# Designing a minibinder for a [2Fe-2S]-binding domain protein

This site on a [2Fe-2S]-binding domain-containing protein from Spirochaetota poses a mixed chemical problem. A nonpolar patch built around a tryptophan lies beside a cluster of arginines, so one binder face has to deal with both greasy surface and positive charge.

Target sequence: MNISFQLNGKQVQADIMPHLRCTEVLRETFHCFSLRCRCDNSDCGSCMILVDKNPVYACLMAAFELQNHEVWTIEGISEQDGFHDIVAGFHRANAQLCIHCAPARALATQALLEQSLNPTWKQLTDTAMSVNCGCTSLPCIIRAITCAARERARRQNAK

Starting 65-residue minibinder: NSPLEVILNITKDVMIALREGDDEEVEENLEDIKYIIKFAFPELSKKEIKKIVKKIKKISKKIVQ

Folding the sequences together gives this model.
Amino acid sequence: MNISFQLNGKQVQADIMPHLRCTEVLRETFHCFSLRCRCDNSDCGSCMILVDKNPVYACLMAAFELQNHEVWTIEGISEQDGFHDIVAGFHRANAQLCIHCAPARALATQALLEQSLNPTWKQLTDTAMSVNCGCTSLPCIIRAITCAARERARRQNAK
Amino acid sequence: NSPLEVILNITKDVMIALREGDDEEVEENLEDIKYIIKFAFPELSKKEIKKIVKKIKKISKKIVQ
Repeated sequence: MNISFQLNGKQVQADIMPHLRCTEVLRETFHCFSLRCRCDNSDCGSCMILVDKNPVYACLMAAFELQNHEVWTIEGISEQDGFHDIVAGFHRANAQLCIHCAPARALATQALLEQSLNPTWKQLTDTAMSVNCGCTSLPCIIRAITCAARERARRQNAK
Repeated sequence: NSPLEVILNITKDVMIALREGDDEEVEENLEDIKYIIKFAFPELSKKEIKKIVKKIKKISKKIVQ
């Protein structure tokens, strides 16, 4: 079946076998090699993507569900000028992230910052809890997201 | 996951920076606290938040002595 969607800011098409998972198509057809399915179902963050600005685990999603959606992977987000705001914020907070959760934390944070640079407490805590990892305390992650918002606000005010 | 828990963790870093004499790090940590308060308590004015942050700095200095 043929699907068409926006991937990392570019319109793309693929002819896919029915029922392929998003990770398989994004890795094999579109070379998004950061996407891995290493955990059995939930915790590692290695397969997180943004679909219409929402964090989603690509290993739990069928590839045909990408049709007509806007999709961002860490490969695309990491090339945005604003990505440095997130890196700087997590560095400022001294947030210790493993290779499995770091892409997910970055993607979830980017999704939040595109909604607001003045998030509510609920938006902050929901974002921090959207990635289930044991590498770093939740208070540290909340601080890191806050620092990223500060960095983004500084960049936008500097024109 | 209370705002107080996050503020207390940052306040520990304020006290470390005070002991080291790192004035820039003190102000950066206090700015982090300001933003946590702003996001957690949106009903507070900028002036009220500034007063709270000044009190945190003053108390932290007394503890570090």

The binder's first helix lies against target Trp121, Pro139, Ile142 and Arg143. Its second helix runs from target Arg92, past Arg150, to the loop around Asn118. Binding changes reflect how a structure predictor rates each interface, so structures and outcomes alike are computed, not measured.

## 1. Glu28 to Phe

As a result of mutating Glu28 to Phe, predicted affinity drops. On helix 2, the glutamate forms salt bridges with target Arg150 and Arg154 and contacts Arg92. Phenylalanine only rests against Arg92, and binder Asp32 loses its bridge to that arginine, so the ring may disturb the neighbouring charge pairs. The starting design remains the current lead.

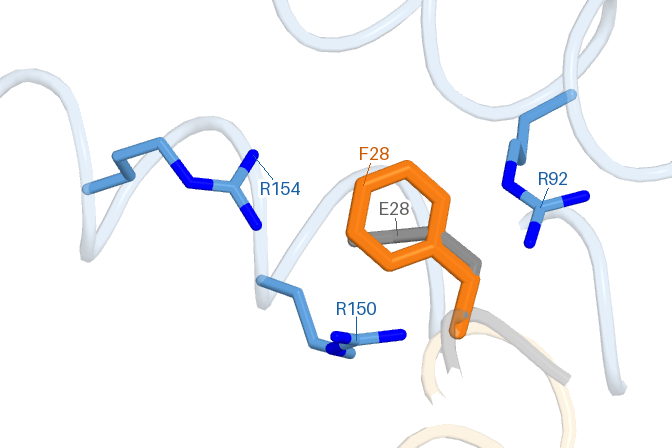
Glu28 to Phe near target Arg92, Arg150 and Arg154, with the old side chain gray, the new one orange and target residues blue. The close-ups each come from a single predicted structure, whose polar contacts are dashed; the text goes by what most predictions agree on, which may be fewer bonds.

## 2. Tyr35 to Trp

With Tyr35 mutated to Trp, the modelled interaction is favoured. Tyrosine on helix 2 lies against target Arg150, while the larger indole also reaches Ala149 and Ala153. Binder Phe39 picks up Ala149 too. The extra nonpolar contact plausibly outweighs a lost hydrogen bond from binder Lys38 to target Asn118. This becomes the current lead.

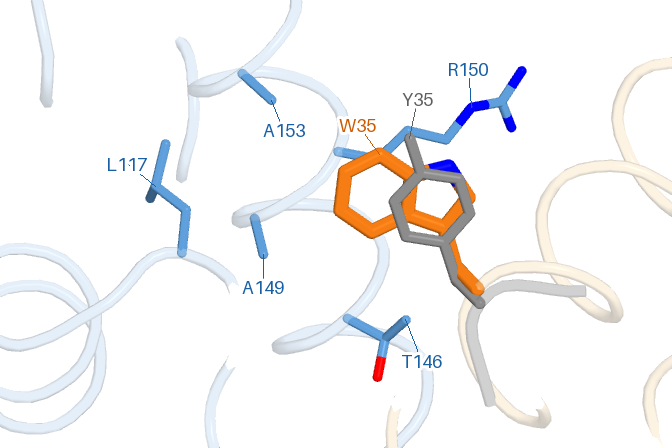
Tyr35 to Trp, with target Ala149, Arg150 and Ala153.

## 3. Glu5 to Met and Phe39 to Pro

Introducing Glu5 to Met and Phe39 to Pro is predicted to lower binding. Position 5 on helix 1 still touches target Pro139. On helix 2, proline keeps target Leu124 and adds Thr120, but gives up Asn118, Pro119, Thr146 and Ala149. Trading a ring for a helix breaker is the likelier cause, though neither mutation is isolated.

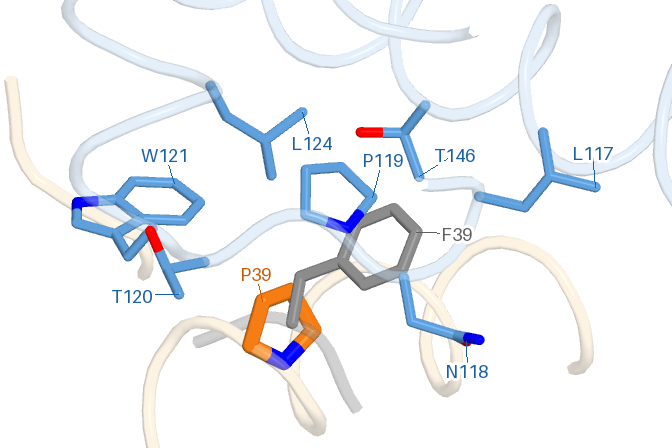
Phe39 to Pro, with target Asn118, Pro119, Thr120, Leu124 and Thr146.

## 4. Pro3 to Gly and Glu5 to Thr

For Pro3 to Gly with Glu5 to Thr, computed affinity declines sharply. The original helix 1 residues sit against target Trp121 and Pro139, respectively. The variant cannot be placed reliably, so there are no new contacts to interpret. Glycine may loosen the start of the helix.

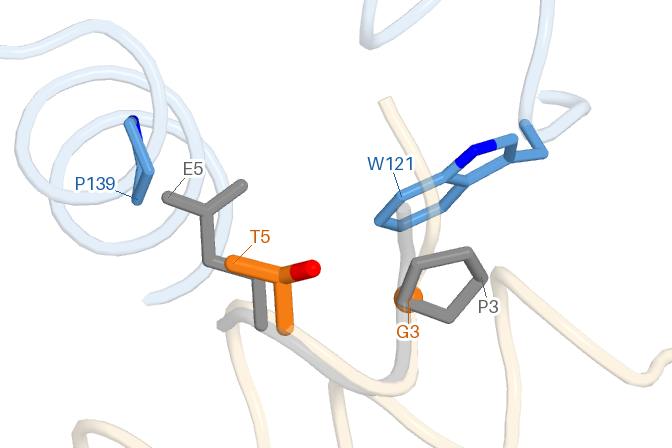
Pro3 to Gly and Glu5 to Thr, with target Trp121 and Pro139.

## 5. Asn1 to Leu and Asn29 to Asp

As for Asn1 to Leu with Asn29 to Asp, predicted binding improves. At the binder's N-terminus, leucine keeps the backbone hydrogen bond to target Trp121 and the contacts with Leu138 and Ile142, and adds Pro139. On helix 2, aspartate turns hydrogen bonds with target Arg92 and Arg143 into salt bridges. Both suit their surroundings, so the credit cannot be assigned.

Elsewhere, binder Lys38 regains target Asn118, Trp35 loses target Ala149, and Glu28 loses its bridge to target Arg154 and a backbone hydrogen bond to Arg150. Both mutations join the current lead.

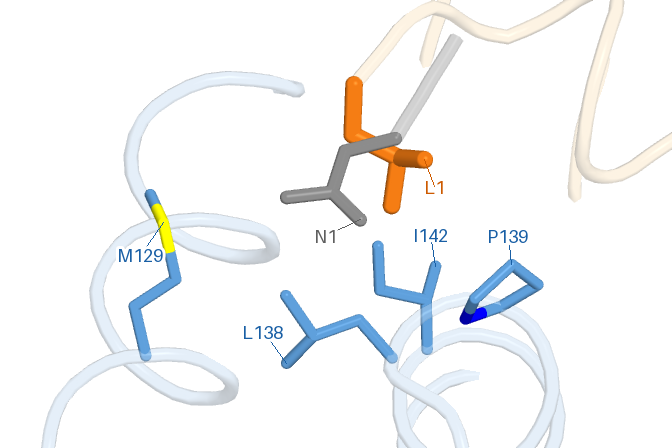
Asn1 to Leu, with target Met129, Leu138, Pro139 and Ile142.

## 6. Asp32 to Asn

The predicted binding call for Asp32 to Asn is a large loss. From helix 2, aspartate bridges target Arg92, Arg143 and Arg150. With the neutral amide, the binder adopts another pose, where Asn32 hydrogen bonds to the backbone of target Phe33 and Ser34 and touches Ile99. Since side-chain size hardly changes, the charge probably anchors the original pose.

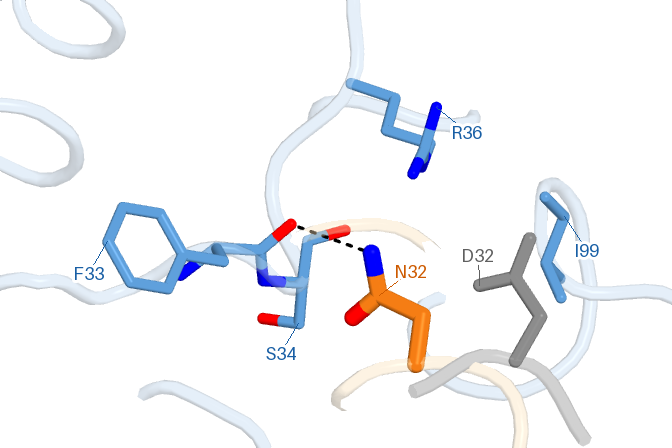
Asp32 to Asn, with the old binder laid onto the new pose near target Phe33, Ser34, Arg36 and Ile99.

## 7. Glu28 to Ala

Mutating Glu28 to Ala results in a gain in predicted affinity. The glutamate's salt bridge to target Arg150 disappears and alanine only grazes Arg92, so the contacts do not explain the gain. Alanine may stabilise helix 2 or ease repulsion among the binder's acids, without phenylalanine's bulk. Ala28 is carried forward.

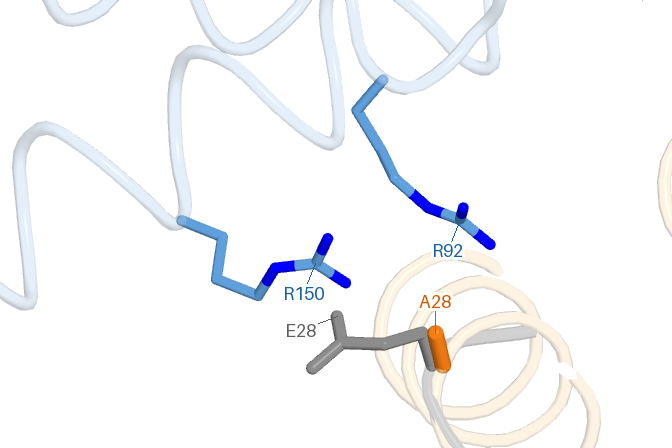
Glu28 to Ala, with target Arg92 and Arg150.

## 8. Ala40 to Met

With Ala40 mutated to Met, the modelled interaction is strongly disfavoured. Alanine on helix 2 fits against target Trp121, whereas methionine finds no lasting contact. Binder Leu1 loses its hydrogen bond to that tryptophan and Ile36 its packing there, suggesting too little room for a long side chain.

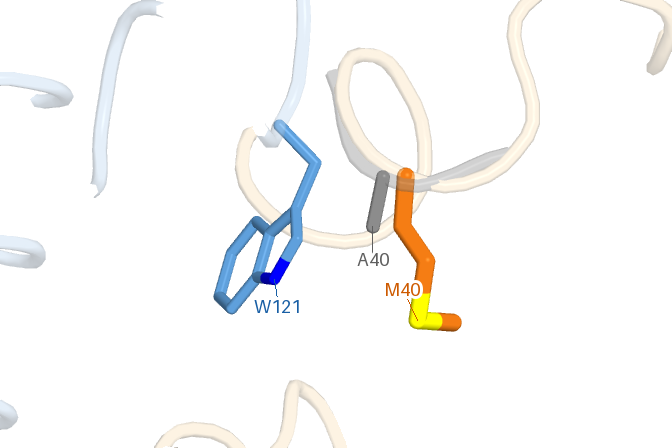
Ala40 to Met, with target Trp121.

## 9. Pro3 to Ile and Glu25 to Thr

Introducing Pro3 to Ile and Glu25 to Thr is expected to lower binding greatly. Isoleucine still meets target Trp121, but binder Leu1 loses its hydrogen bond there. On helix 2, threonine only brushes target Arg92, where glutamate forms a salt bridge. Either loss could be responsible.

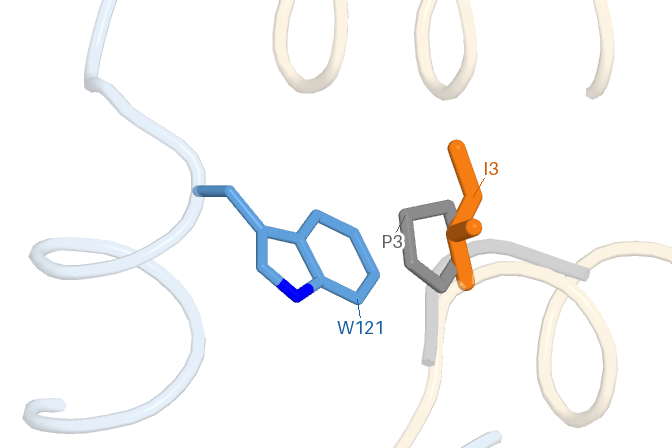
Pro3 to Ile, with target Trp121.

## 10. Asp32 to Glu

For Asp32 to Glu, computed affinity declines steeply. Glutamate keeps the bridges to target Arg92 and Arg143 and touches Cys147, but loses Arg150. Binder Asn9 gains a hydrogen bond to Arg143, while Phe39 loses target Ala149. Charge alone seems insufficient, as the extra methylene probably misplaces the carboxylate.

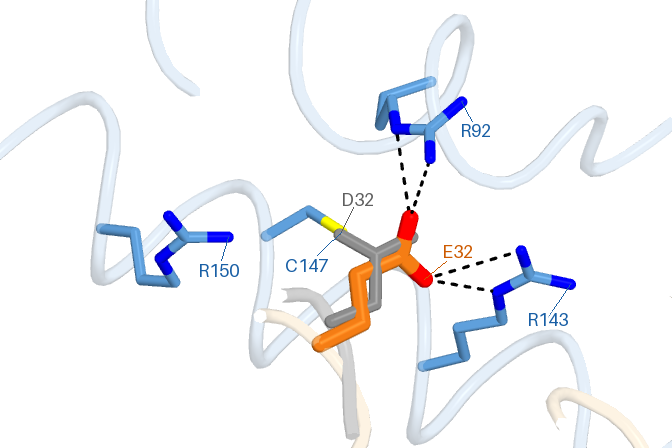
Asp32 to Glu, with target Arg92, Arg143, Cys147 and Arg150.

## 11. Asp32 to Ile and Trp35 to Glu

In the case of Asp32 to Ile with Trp35 to Glu, predicted binding suffers badly. No dependable pose emerges. The pair removes both the carboxylate among the target's arginines and the ring against its Arg150. Given designs 6 and 10, losing Asp32 could be enough.

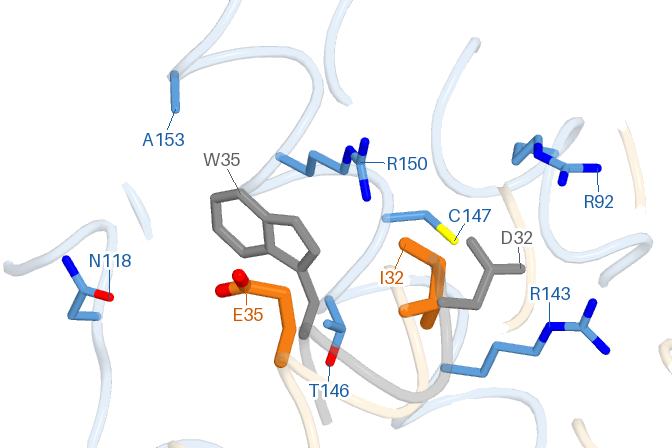
Asp32 to Ile and Trp35 to Glu, with target Arg92, Arg143, Arg150 and Ala153.

## 12. Asp13 to Glu and Glu31 to Trp

The computed call for Asp13 to Glu with Glu31 to Trp is a large loss of binding. On helix 1, position 13 goes from bridging target Arg143 to scarcely reaching it. On helix 2, tryptophan keeps the contact with target Arg150 but cannot replace the bridge to Arg154. Both lost charge pairs may contribute.

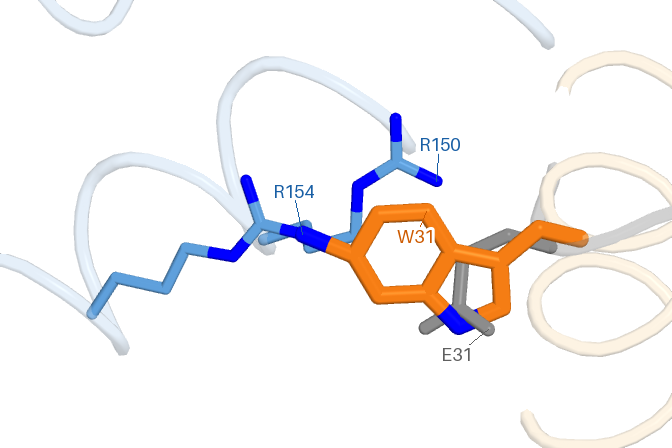
Glu31 to Trp, with target Arg150 and Arg154.

## 13. Asp29 to Glu

As a result of mutating Asp29 to Glu, predicted affinity falls. Both acids bridge target Arg92 and Arg143, so the contacts leave this unexplained. The longer, more flexible chain may cost more to hold in place.

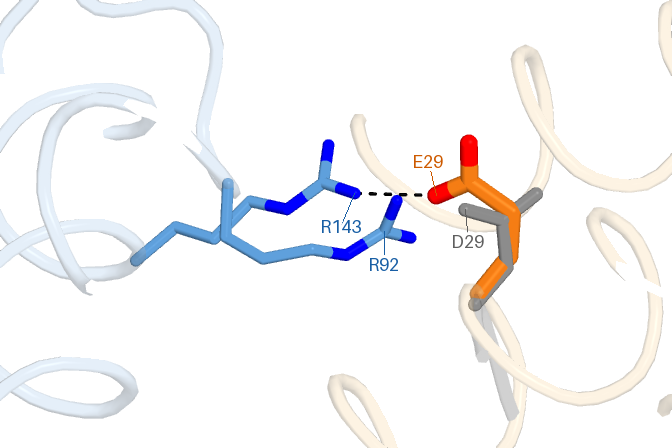
Asp29 to Glu, with target Arg92 and Arg143.

## 14. Ala28 to Gln and Phe39 to Gln

With Ala28 to Gln and Phe39 to Gln, the modelled interaction is heavily disfavoured. Gln28 loses alanine's faint contact with target Arg92. Gln39 hydrogen bonds to target Asn118 and keeps Leu124, but leaves Leu117, Pro119, Thr146 and Ala149. Binder Leu1 also loses its bond to target Trp121, and Glu31 its contact with target Arg150. The missing ring is a likely cause, though it is not tested alone.

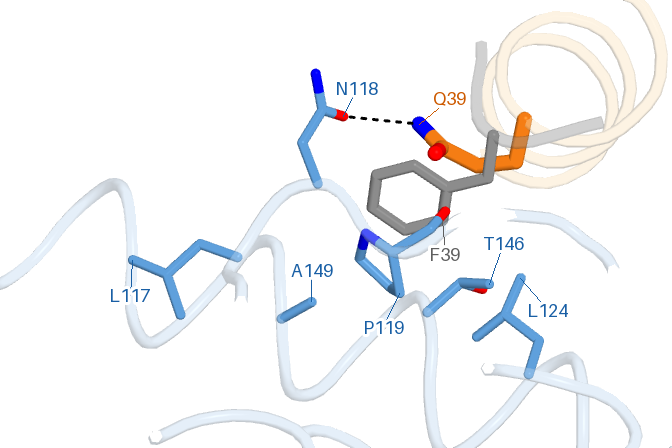
Phe39 to Gln, with target Leu117, Asn118, Pro119, Leu124, Thr146 and Ala149.

## 15. Asp29 to Trp

Introducing Asp29 to Trp is predicted to lower binding sharply. The binder's placement becomes too uncertain to read contacts from. Presumably a bulky, neutral indole cannot stand in for a compact acid pairing with target Arg92 and Arg143.

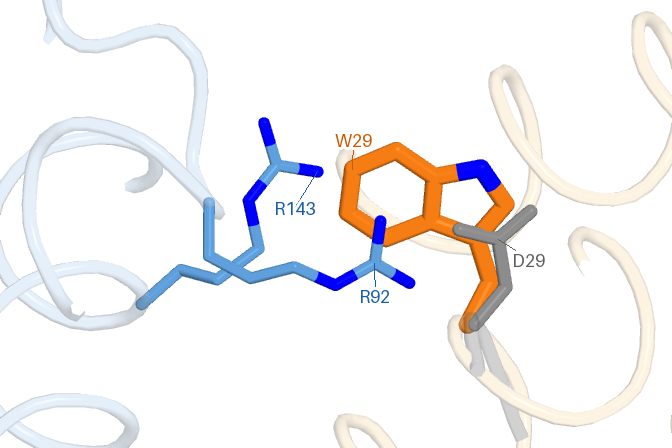
Asp29 to Trp, with target Arg92 and Arg143.

## 16. Asp29 to Gln

For Asp29 to Gln, computed affinity declines greatly. The salt bridges with target Arg92 and Arg143 give way to a hydrogen bond with Arg143 alone. The similarly sized glutamate costs less, which suggests that charge matters here as well as length.

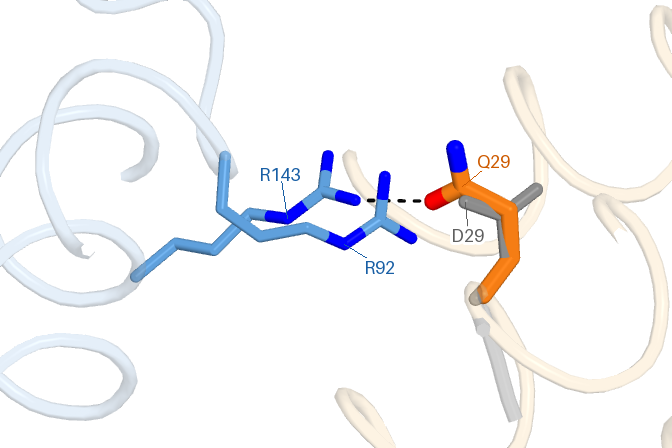
Asp29 to Gln, with target Arg92 and Arg143.

## 17. Glu31 to Asp and Phe39 to Thr

As for Glu31 to Asp with Phe39 to Thr, predicted binding suffers. The shorter acid bridges target Arg150 instead of Arg154. Threonine touches target Trp121 but abandons phenylalanine's whole pocket. Either change may outweigh a new backbone hydrogen bond from binder Ala28 to target Arg92.

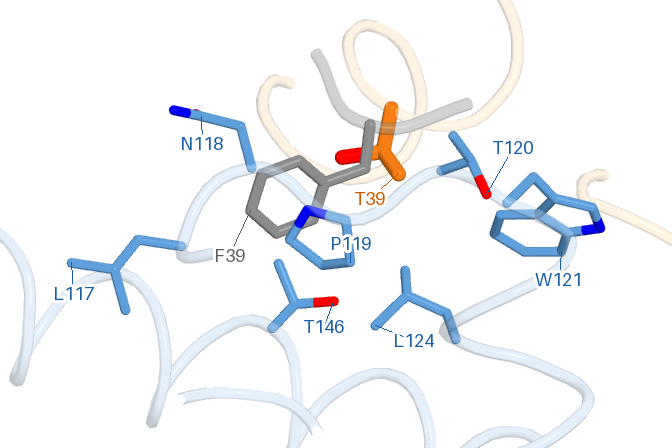
Phe39 to Thr, with target Leu117, Asn118, Pro119, Trp121, Leu124 and Thr146.

## 18. Val6 to Met

The predicted binding call for Val6 to Met is a loss. On helix 1, methionine keeps valine's contacts with target Trp121, Pro139 and Ile142 and adds Arg143, while binder Trp35 gains target Ala153. These added contacts do not explain a decline, but compact valine may fit with less strain.

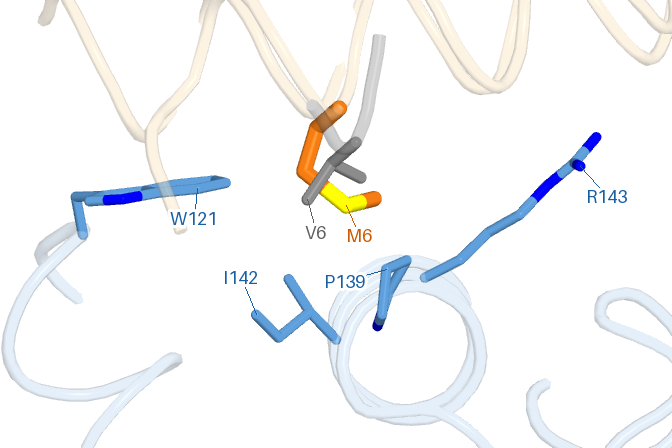
Val6 to Met, with target Trp121, Pro139, Ile142 and Arg143.

## 19. Glu25 to Trp

Mutating Glu25 to Trp results in a large loss of predicted affinity. The salt bridge to target Arg92 goes, and tryptophan finds no stable partner. Binder Ala28 gains a backbone hydrogen bond to Arg92, but Glu31 loses target Arg150 and Phe39 loses target Ala149. As in design 9, this points to a role for the acid.

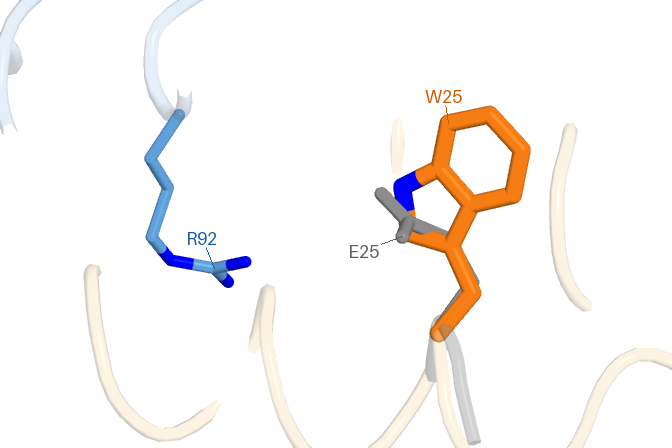
Glu25 to Trp, with target Arg92.

## What this target wants from a binder

The best overall is design 7, which carries Asn1 to Leu, Glu28 to Ala, Asn29 to Asp and Tyr35 to Trp. It is predicted to bind far better than the start, with a confidently modelled interface.

Final sequence: LSPLEVILNITKDVMIALREGDDEEVEADLEDIKWIIKFAFPELSKKEIKKIVKKIKKISKKIVQ

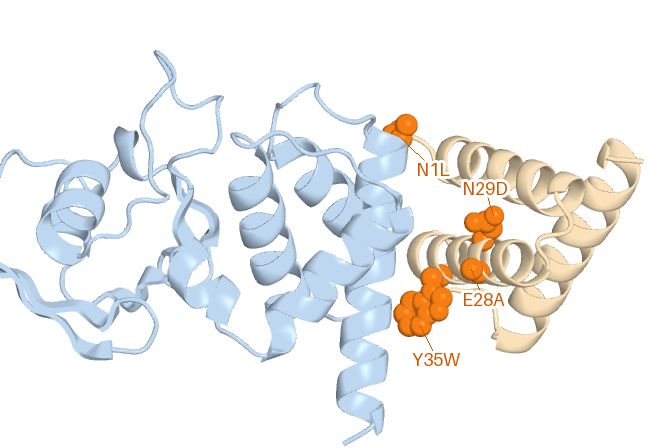
The final complex, with the target pale blue, the binder pale orange and side chains that differ from the start as orange spheres.

Facing target Arg92, Arg143 and Arg150, the predictions favour short acids at binder positions 29 and 32, where even glutamate does worse. Binder Glu25 supports this network, and Asp13 and Glu31 may too, although they are only changed alongside other residues. At position 28, small alanine is preferred to glutamate despite the lost salt bridge.

Around target Trp121, the predictions favour a close nonpolar fit from binder Leu1, Pro3, Val6, Ile36 and Ala40, with the clearest evidence for keeping positions 6 and 40 compact. They also favour tryptophan at binder position 35 against target Arg150 and, judging from paired mutations, Phe39 in the pocket by target Leu124 and Thr146.

The changes to avoid, by these predictions, are neutralising or lengthening the central aspartates, putting large rings at binder positions 25, 28 or 29, removing the ring at 39, and crowding target Trp121.